The target is coenzyme PQQ synthesis protein D (PqqD) from Eubacteriales.

Target sequence: MAKSKQENYLDFVPVPNPKNSWSEDDKGIVTIDMVHRGFYASIAQKFFHTPRVSHIALDEYGSFLWKEIDGVQSVGDLARKMKAQFGDKAEPLYDRLVKYMQILHNNEFILFVGKDKVKP

Starting minibinder: GESDDEKIERLLKLYNKLSEEDKADFIFFLNQLIAMLEAEEEGADEYTVVLTVDENLDDYAKEALEEAKKKGGSFDPLFVFIESKLNQ

Every structure and binding effect here is computed, and none has been tested by experiment.

## L51F and K85M

The binder's Leu51, on its strand, nestles against target Leu58, Tyr100 and Ile103, while its Lys85, in helix 4, hydrogen-bonds to target Tyr40. Do L51F and K85M sacrifice binding strength?

Yes, predicted strength falls sharply. Phe51 additionally reaches target Ile56 and Leu104, but Met85 loses the hydrogen bond. Either that loss or crowding by the larger ring could be responsible.

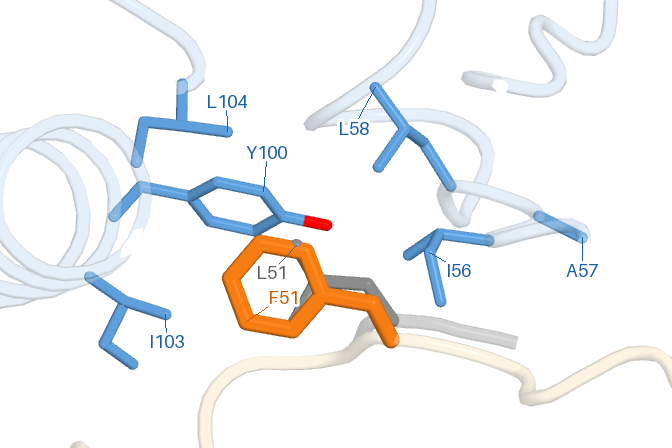
L51F, with the old side chain gray, the new one orange, and target residues including Leu58, Tyr100 and Ile103 blue. Only one of the repeated predictions is pictured each time, with dashes for its possible hydrogen bonds; some don't hold up in repeat predictions, and the text doesn't count them.

## V50L, L51M and T52H

On either side of binder Leu51, Val50 grazes the target and Thr52 hydrogen-bonds to target Asp59. Does the V50L, L51M, T52H mutant lose affinity?

Yes, much of its predicted affinity is lost. No reliable bound arrangement emerges, so contacts cannot tell us why.

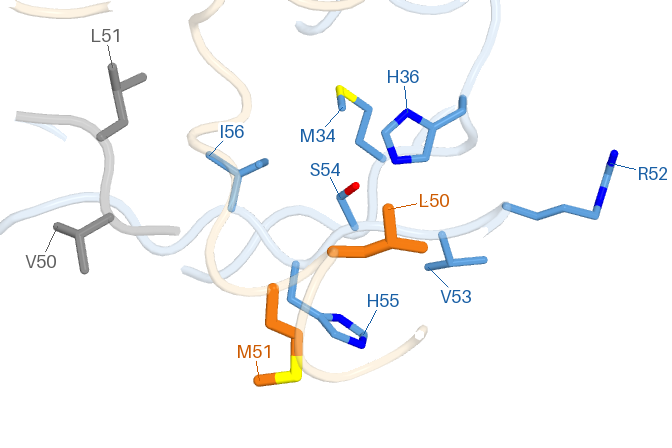
L51M and V50L laid onto the earlier design's pose, with target Ser54, His55 and Ile56.

## E21F and V49N

Binder Glu21, in helix 2, touches target Val98 and Gln102, and binder Val49 pairs its backbone with target His55 and Ala57. Is binding diminished by E21F and V49N?

Yes, it is diminished in the prediction. Phe21 rests on target Gln102 and Ile103, and binder Asp22 loses its hydrogen bond to that glutamine. Asn49 keeps the backbone pairing, though a polar side chain may suit the spot poorly.

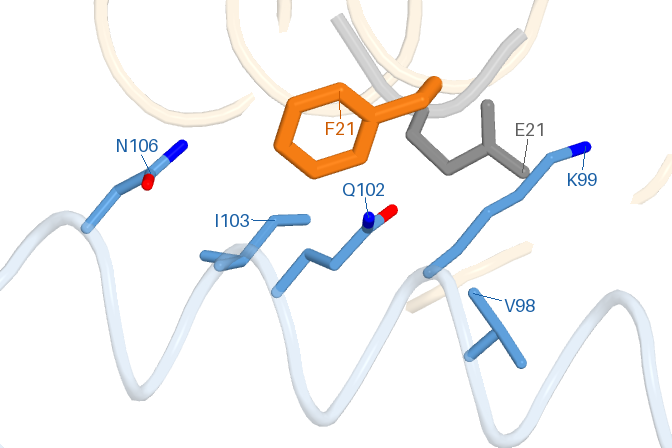
E21F beside target Val98, Gln102 and Ile103.

## Y47K, L51D and E55D

The binder's Tyr47, on the strand, touches target His36, Pro51 and Ser54, its Leu51 sits among hydrophobic residues, and its Glu55 meets target Pro92. Do Y47K, L51D and E55D make a better or a worse binder?

A far worse one, by prediction, with no dependable placement on the target. Burying the charge of Asp51 is a plausible cause, though the swaps are not separated.

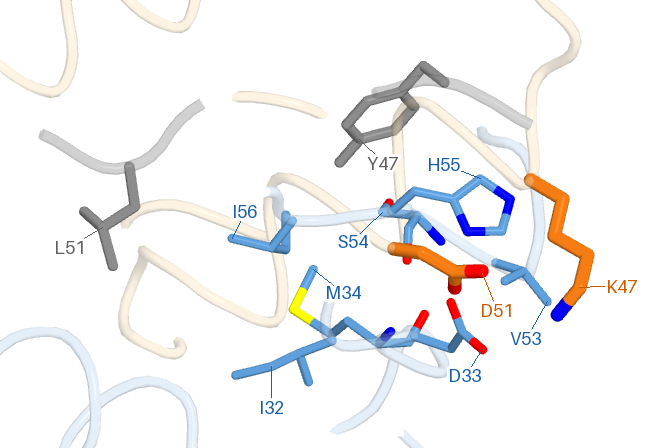
L51D and Y47K laid onto the earlier design's pose, with target Met34, Ser54 and Ile56.

## Y47F and F81M

Binder Tyr47 also hydrogen-bonds to target Ser54, and binder Phe81, in helix 4, leans on target Tyr40. Do Y47F and F81M sacrifice strength?

No, predicted strength is preserved, and the starting design remains the reference. Phe47 still touches the serine without that bond, and Met81 still meets the tyrosine. The hydroxyl at position 47 looks dispensable.

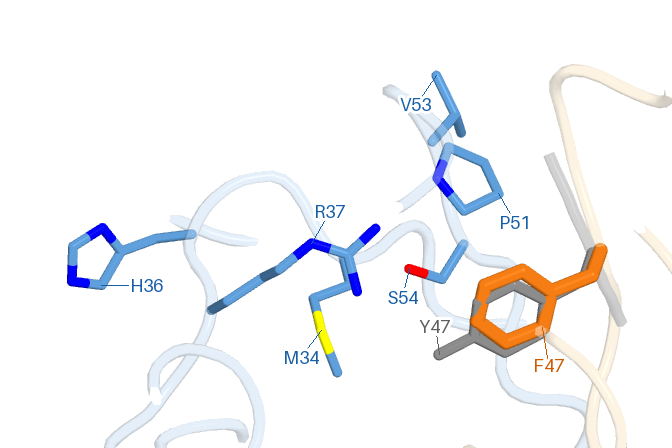
Y47F near target Pro51 and Ser54.

## M36E and D45T

Met36, in the binder's helix 2, lies against target Ala44 and Thr50. Asp45, in the loop before its strand, only brushes the target. Does the M36E, D45T mutant lose affinity?

No, it gains predicted affinity and becomes the reference. Glu36 touches target Phe48 and forms a salt bridge with target Arg52, which binder Ala39 and Glu40 now contact too. Thr45 pairs its backbone with target Val53. Both the charge match and the longer pairing could help.

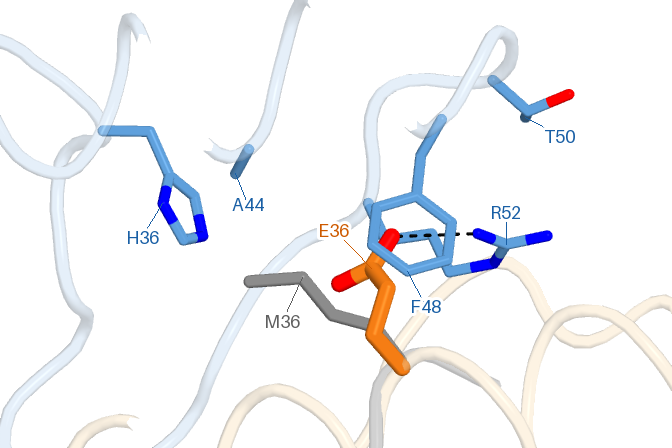
M36E among target Phe48, Thr50 and Arg52.

## Y47S and T52K

Binder Tyr47 now rests on target Arg52 and Ser54, while binder Thr52 still bonds to target Asp59. Is binding diminished by Y47S and T52K?

Yes, modeled binding weakens. Ser47 retains the hydrogen bonds but loses the ring's packing, and Lys52 hardly reaches the aspartate despite its opposite charge. Either loss could matter.

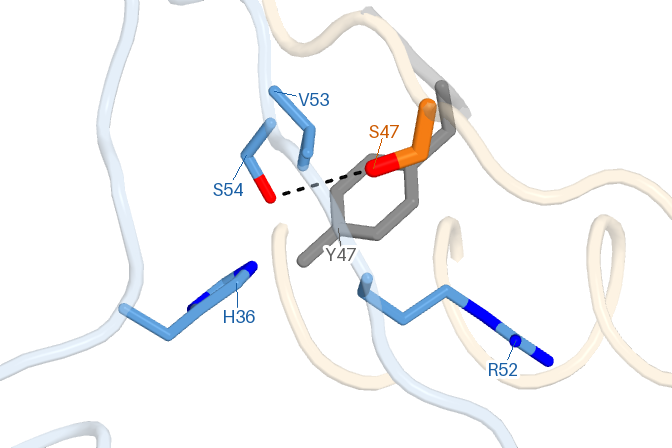
Y47S beside target Arg52 and Ser54.

## T45D and D76E

Binder Thr45 holds target Val53 through the backbone, and binder Asp76, in helix 4, touches target Phe47. Would you expect a better or a worse binder from T45D and D76E?

Neither: the prediction stays comparable, and the reference stands. Both contacts survive. Threonine seems unnecessary at position 45, which points to M36E as the likelier source of the earlier gain.

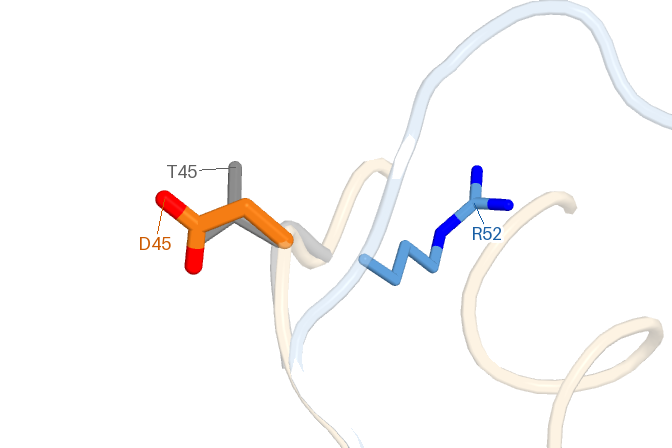
T45D near target Arg52.

## E21Q, T45D and V49A

Return to binder Glu21, against target Val98 and Gln102, and to binder Thr45 and Val49, both paired with the target's strand. Do E21Q, T45D and V49A sacrifice strength?

No, predicted strength improves greatly, and all three swaps pass into the new reference. Gln21 hydrogen-bonds to the backbone of target Lys99, Asp45 and Ala49 keep their pairing, and binder Glu40 gains a salt bridge to target Arg52, although binder Asp22 and Asp25 lose hydrogen bonds. Glutamine can donate a hydrogen bond where glutamate cannot, and alanine may let the strand settle more easily. Their contributions cannot be told apart.

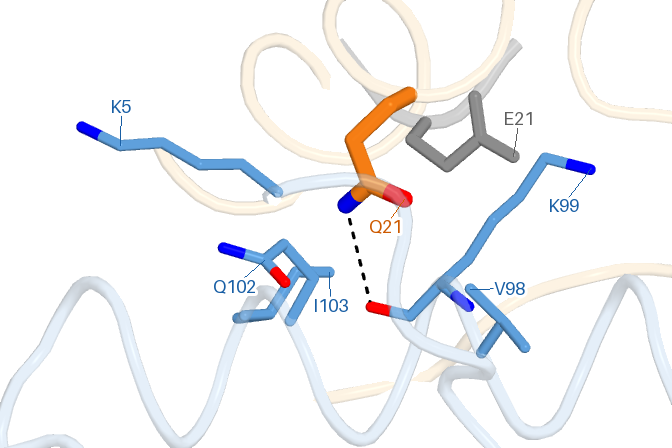
E21Q beside target Lys99 and Gln102.

## E20D and L57H

Target Lys99 is grazed by binder Glu20, in helix 2, and contacted by binder Leu57, in helix 3. Does the E20D, L57H mutant lose affinity?

Yes, the computed loss is large. Asp20 stays marginal, His57 makes no lasting contact, and binder Glu40 loses its salt bridge. Leucine may be valuable for covering the lysine's hydrocarbon stem.

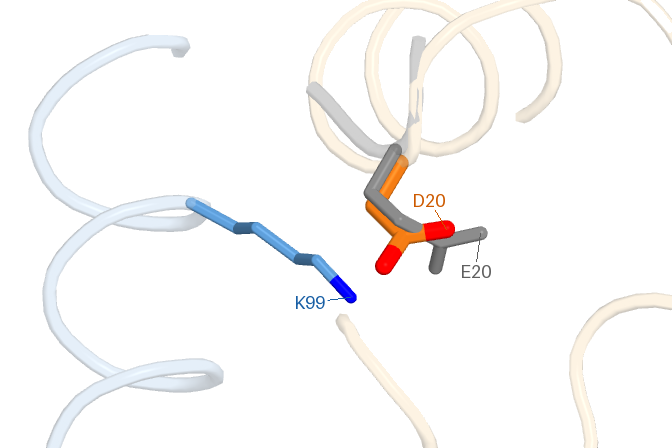
E20D near target Lys99.

## D25E and F29Y

In the binder's helix 2, Asp25 skims target Ile103 and Asn106, and Phe29 presses on target Tyr40 and Ile43. Is binding diminished by D25E and F29Y?

Yes, predicted binding is severely diminished. Glu25 gains a hydrogen bond to the asparagine, but Tyr29 disengages, and binder Gln32, Leu33 and Glu36 lose packing. Perhaps the added hydroxyl fits this hydrophobic patch badly and shifts the helix.

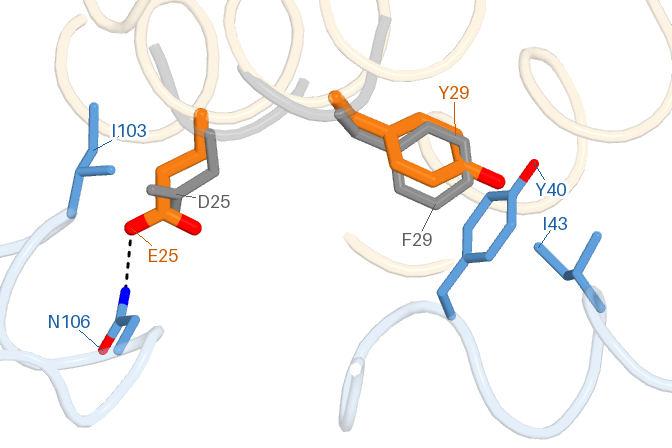
D25E and F29Y with target Tyr40, Ile43, Ile103 and Asn106.

## Q32M and E55F

Binder Gln32, in helix 2, touches target Tyr40, while the binder's loop residue Glu55 now scarcely meets the target. Do Q32M and E55F make the binder better or worse?

Worse, according to the prediction. Yet Met32 adds target Met34 and Ile56, and Phe55 reaches target Pro92. Binder Glu36 loses its packing against target Tyr40, but the contacts offer no clear explanation.

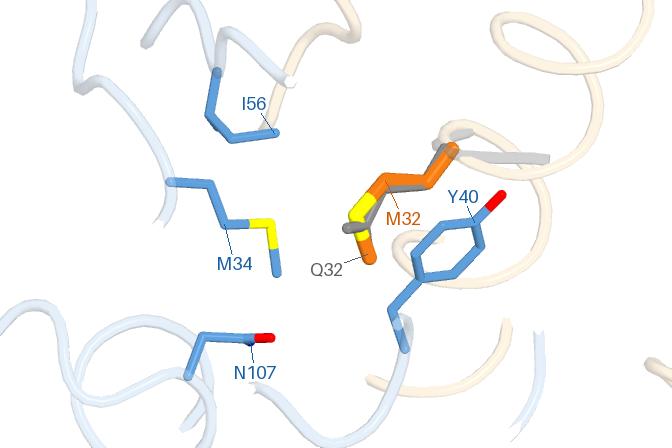
Q32M among target Met34, Tyr40 and Ile56.

## F29L and L37Y

Binder Phe29 covers target Tyr40 and Ile43, and two turns along, Leu37 meets target Phe48. Do F29L and L37Y sacrifice strength?

No, computed strength holds about level, and the reference is unchanged. Leu29 keeps target Tyr40, and Tyr37 keeps target Phe48. Position 29 may need hydrophobicity more than a ring.

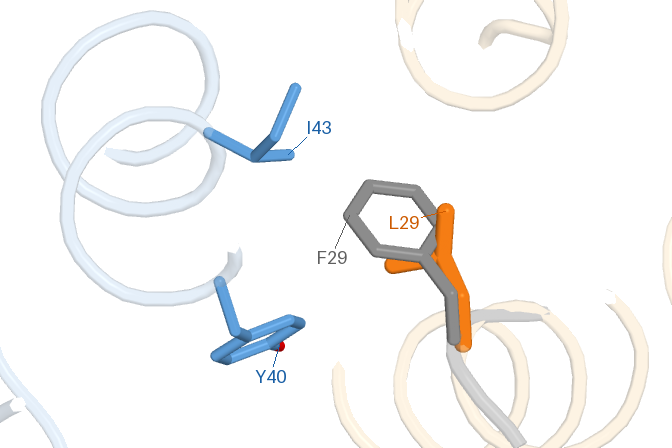
F29L beside target Tyr40 and Ile43.

## A44F, V53I and S84L

In the binder's loops, Ala44 makes a backbone hydrogen bond to target Arg52, and Val53 tucks against target Arg96, Lys99 and Tyr100. Binder Ser84 brushes target Phe39. Does the A44F, V53I, S84L mutant lose affinity?

No, expected affinity is preserved, though the swaps are not kept. The loop contacts persist, and Leu84 finds target Ile43. Isoleucine, branched like valine, apparently fits the same space.

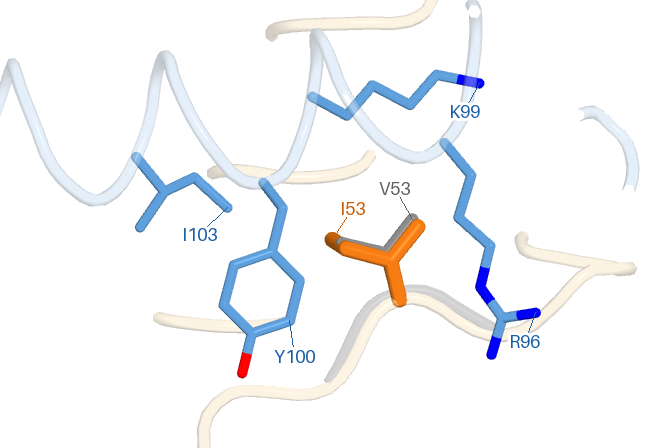
V53I against target Arg96, Lys99 and Tyr100.

## F29R and K85Y

Consider binder Phe29 again, on target Tyr40 and Ile43, along with binder Lys85, now just grazing target Phe39. Is binding diminished by F29R and K85Y?

Yes, modeled binding drops steeply. Arg29 keeps the tyrosine and hydrogen-bonds to target Asn107 but leaves the isoleucine, while Tyr85 finds no stable partner. A charge at position 29 probably replaces hydrophobic packing poorly.

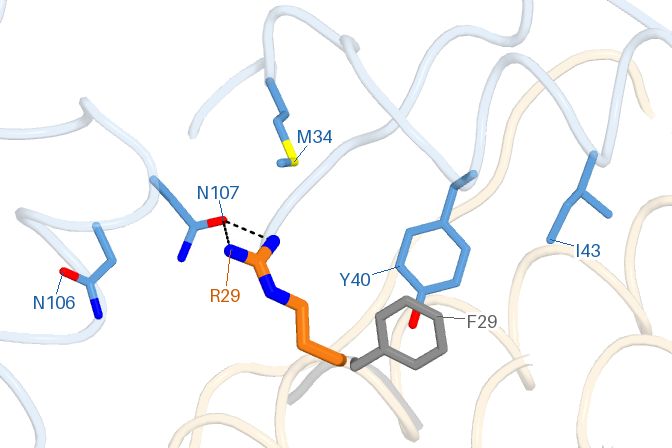
F29R with target Tyr40, Ile43 and Asn107.

## E40Q, Y47L and V50S

Binder Glu40 forms a salt bridge with target Arg52, binder Tyr47 lies on that arginine and target Ser54, and binder Val50 is peripheral. Do E40Q, Y47L and V50S give a better or a worse binder?

A worse one is predicted. Neutral Gln40 loses the bridge, Leu47 keeps its packing without the bond to the serine, and Ser50 stays peripheral. Since Phe47 earlier managed without that bond, the lost charge or ring is the stronger suspect.

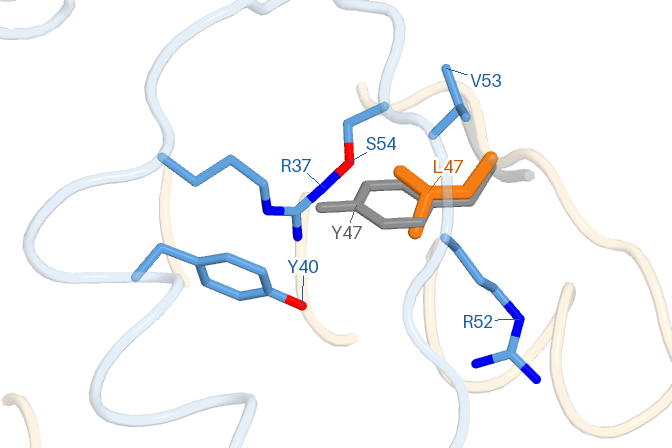
Y47L near target Arg52 and Ser54.

## V53H and P77I

Binder Val53 sits against target Arg96, Lys99 and Tyr100, and binder Pro77, in helix 4, touches target Phe47. Do V53H and P77I sacrifice strength?

Yes, a great deal of predicted strength goes. His53 trades the lysine for target Asp59 and Tyr61, and Ile77 adds target Ile43 and Ala44. Meanwhile binder Gln21, Leu51 and Thr52 each lose some packing, suggesting that the new contacts disturb the existing fit.

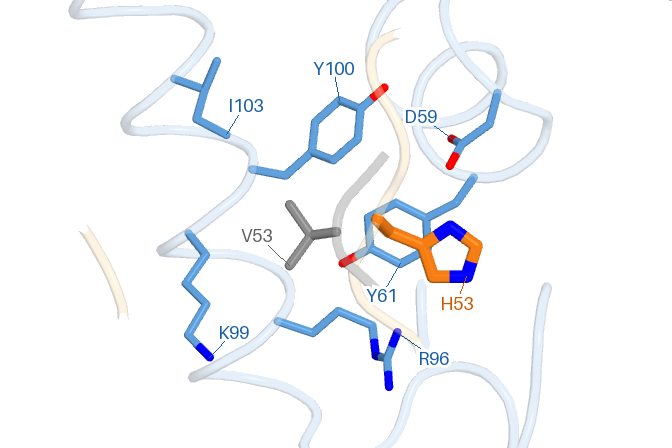
V53H among target Asp59, Tyr61, Arg96 and Tyr100.

## E20F, A49P and V53M

The binder's Glu20 skims target Lys99, its Ala49 pairs with target His55 and Ala57, and its Val53 leans on target Tyr100 and nearby residues. Does the E20F, A49P, V53M mutant lose affinity?

Yes, computed affinity collapses, and no trustworthy complex is found. Proline lacks the backbone NH that strand pairing needs, making it a natural suspect, although the other swaps may contribute.

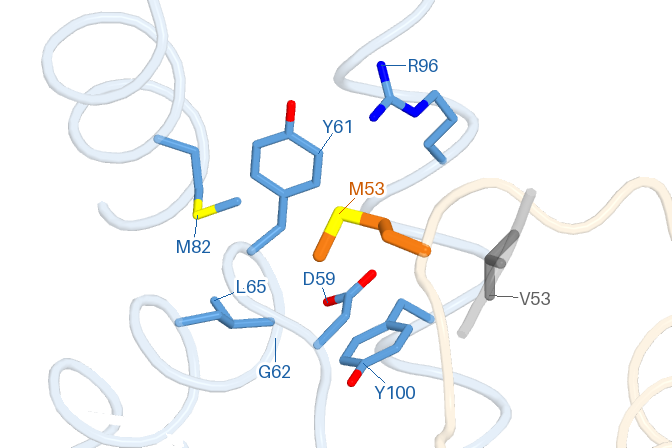
V53M laid onto the earlier design's pose, with target Asp59, Arg96 and Tyr100.

## E20D and P77V

Binder Glu20 lies at the edge of target Lys99, and binder Pro77 rests on target Phe47. Is binding diminished by E20D and P77V?

Yes, it is expected to weaken. Asp20 sits near target Asp95, where like charges may repel. Val77 adds target Ile43 and Ala44, yet binder Leu51 loses target Leu104, as it did in the mutant with Ile77. Either swap could carry the cost.

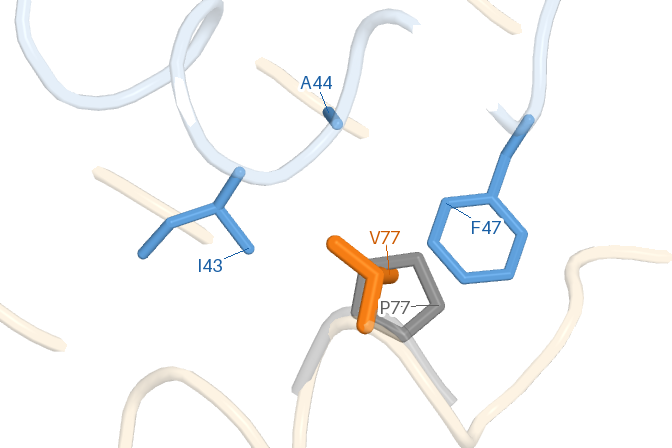
P77V beside target Ile43, Ala44 and Phe47.

## What does PqqD want from a binder?

The best design is the reference established by E21Q, T45D and V49A, and it is predicted to bind far better than the start. Because position 45 returns to aspartate, its net swaps are E21Q, M36E and V49A.

Final sequence: GESDDEKIERLLKLYNKLSEQDKADFIFFLNQLIAELEAEEEGADEYTAVLTVDENLDDYAKEALEEAKKKGGSFDPLFVFIESKLNQ

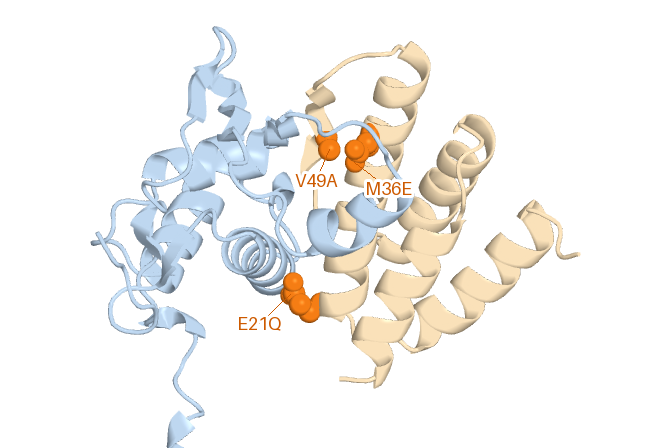
The final complex, with the target pale blue, the binder pale orange and side chains that differ from the start as orange spheres.

The predictions favor a binder whose residues 45, 47, 49 and 51 pair their backbones with the target from Val53 to Asp59. Along that stretch of the binder, they prefer an aromatic ring at 47, a small alanine at 49 and leucine at 51, followed by valine or isoleucine at 53.

On the binder's helix 2, they favor glutamine at 21 for the backbone of target Lys99, phenylalanine or leucine at 29 against target Tyr40, and glutamates at 36 and 40 around target Arg52. Binder Glu20, Thr52, Leu57 and Pro77 appear worth keeping.

They disfavor proline within the paired strand, charge or extra bulk at 51, a hydroxyl or charge at 29, and enlarging side chains merely to add contacts. Since every mutant combines swaps, these preferences for single positions remain inferences.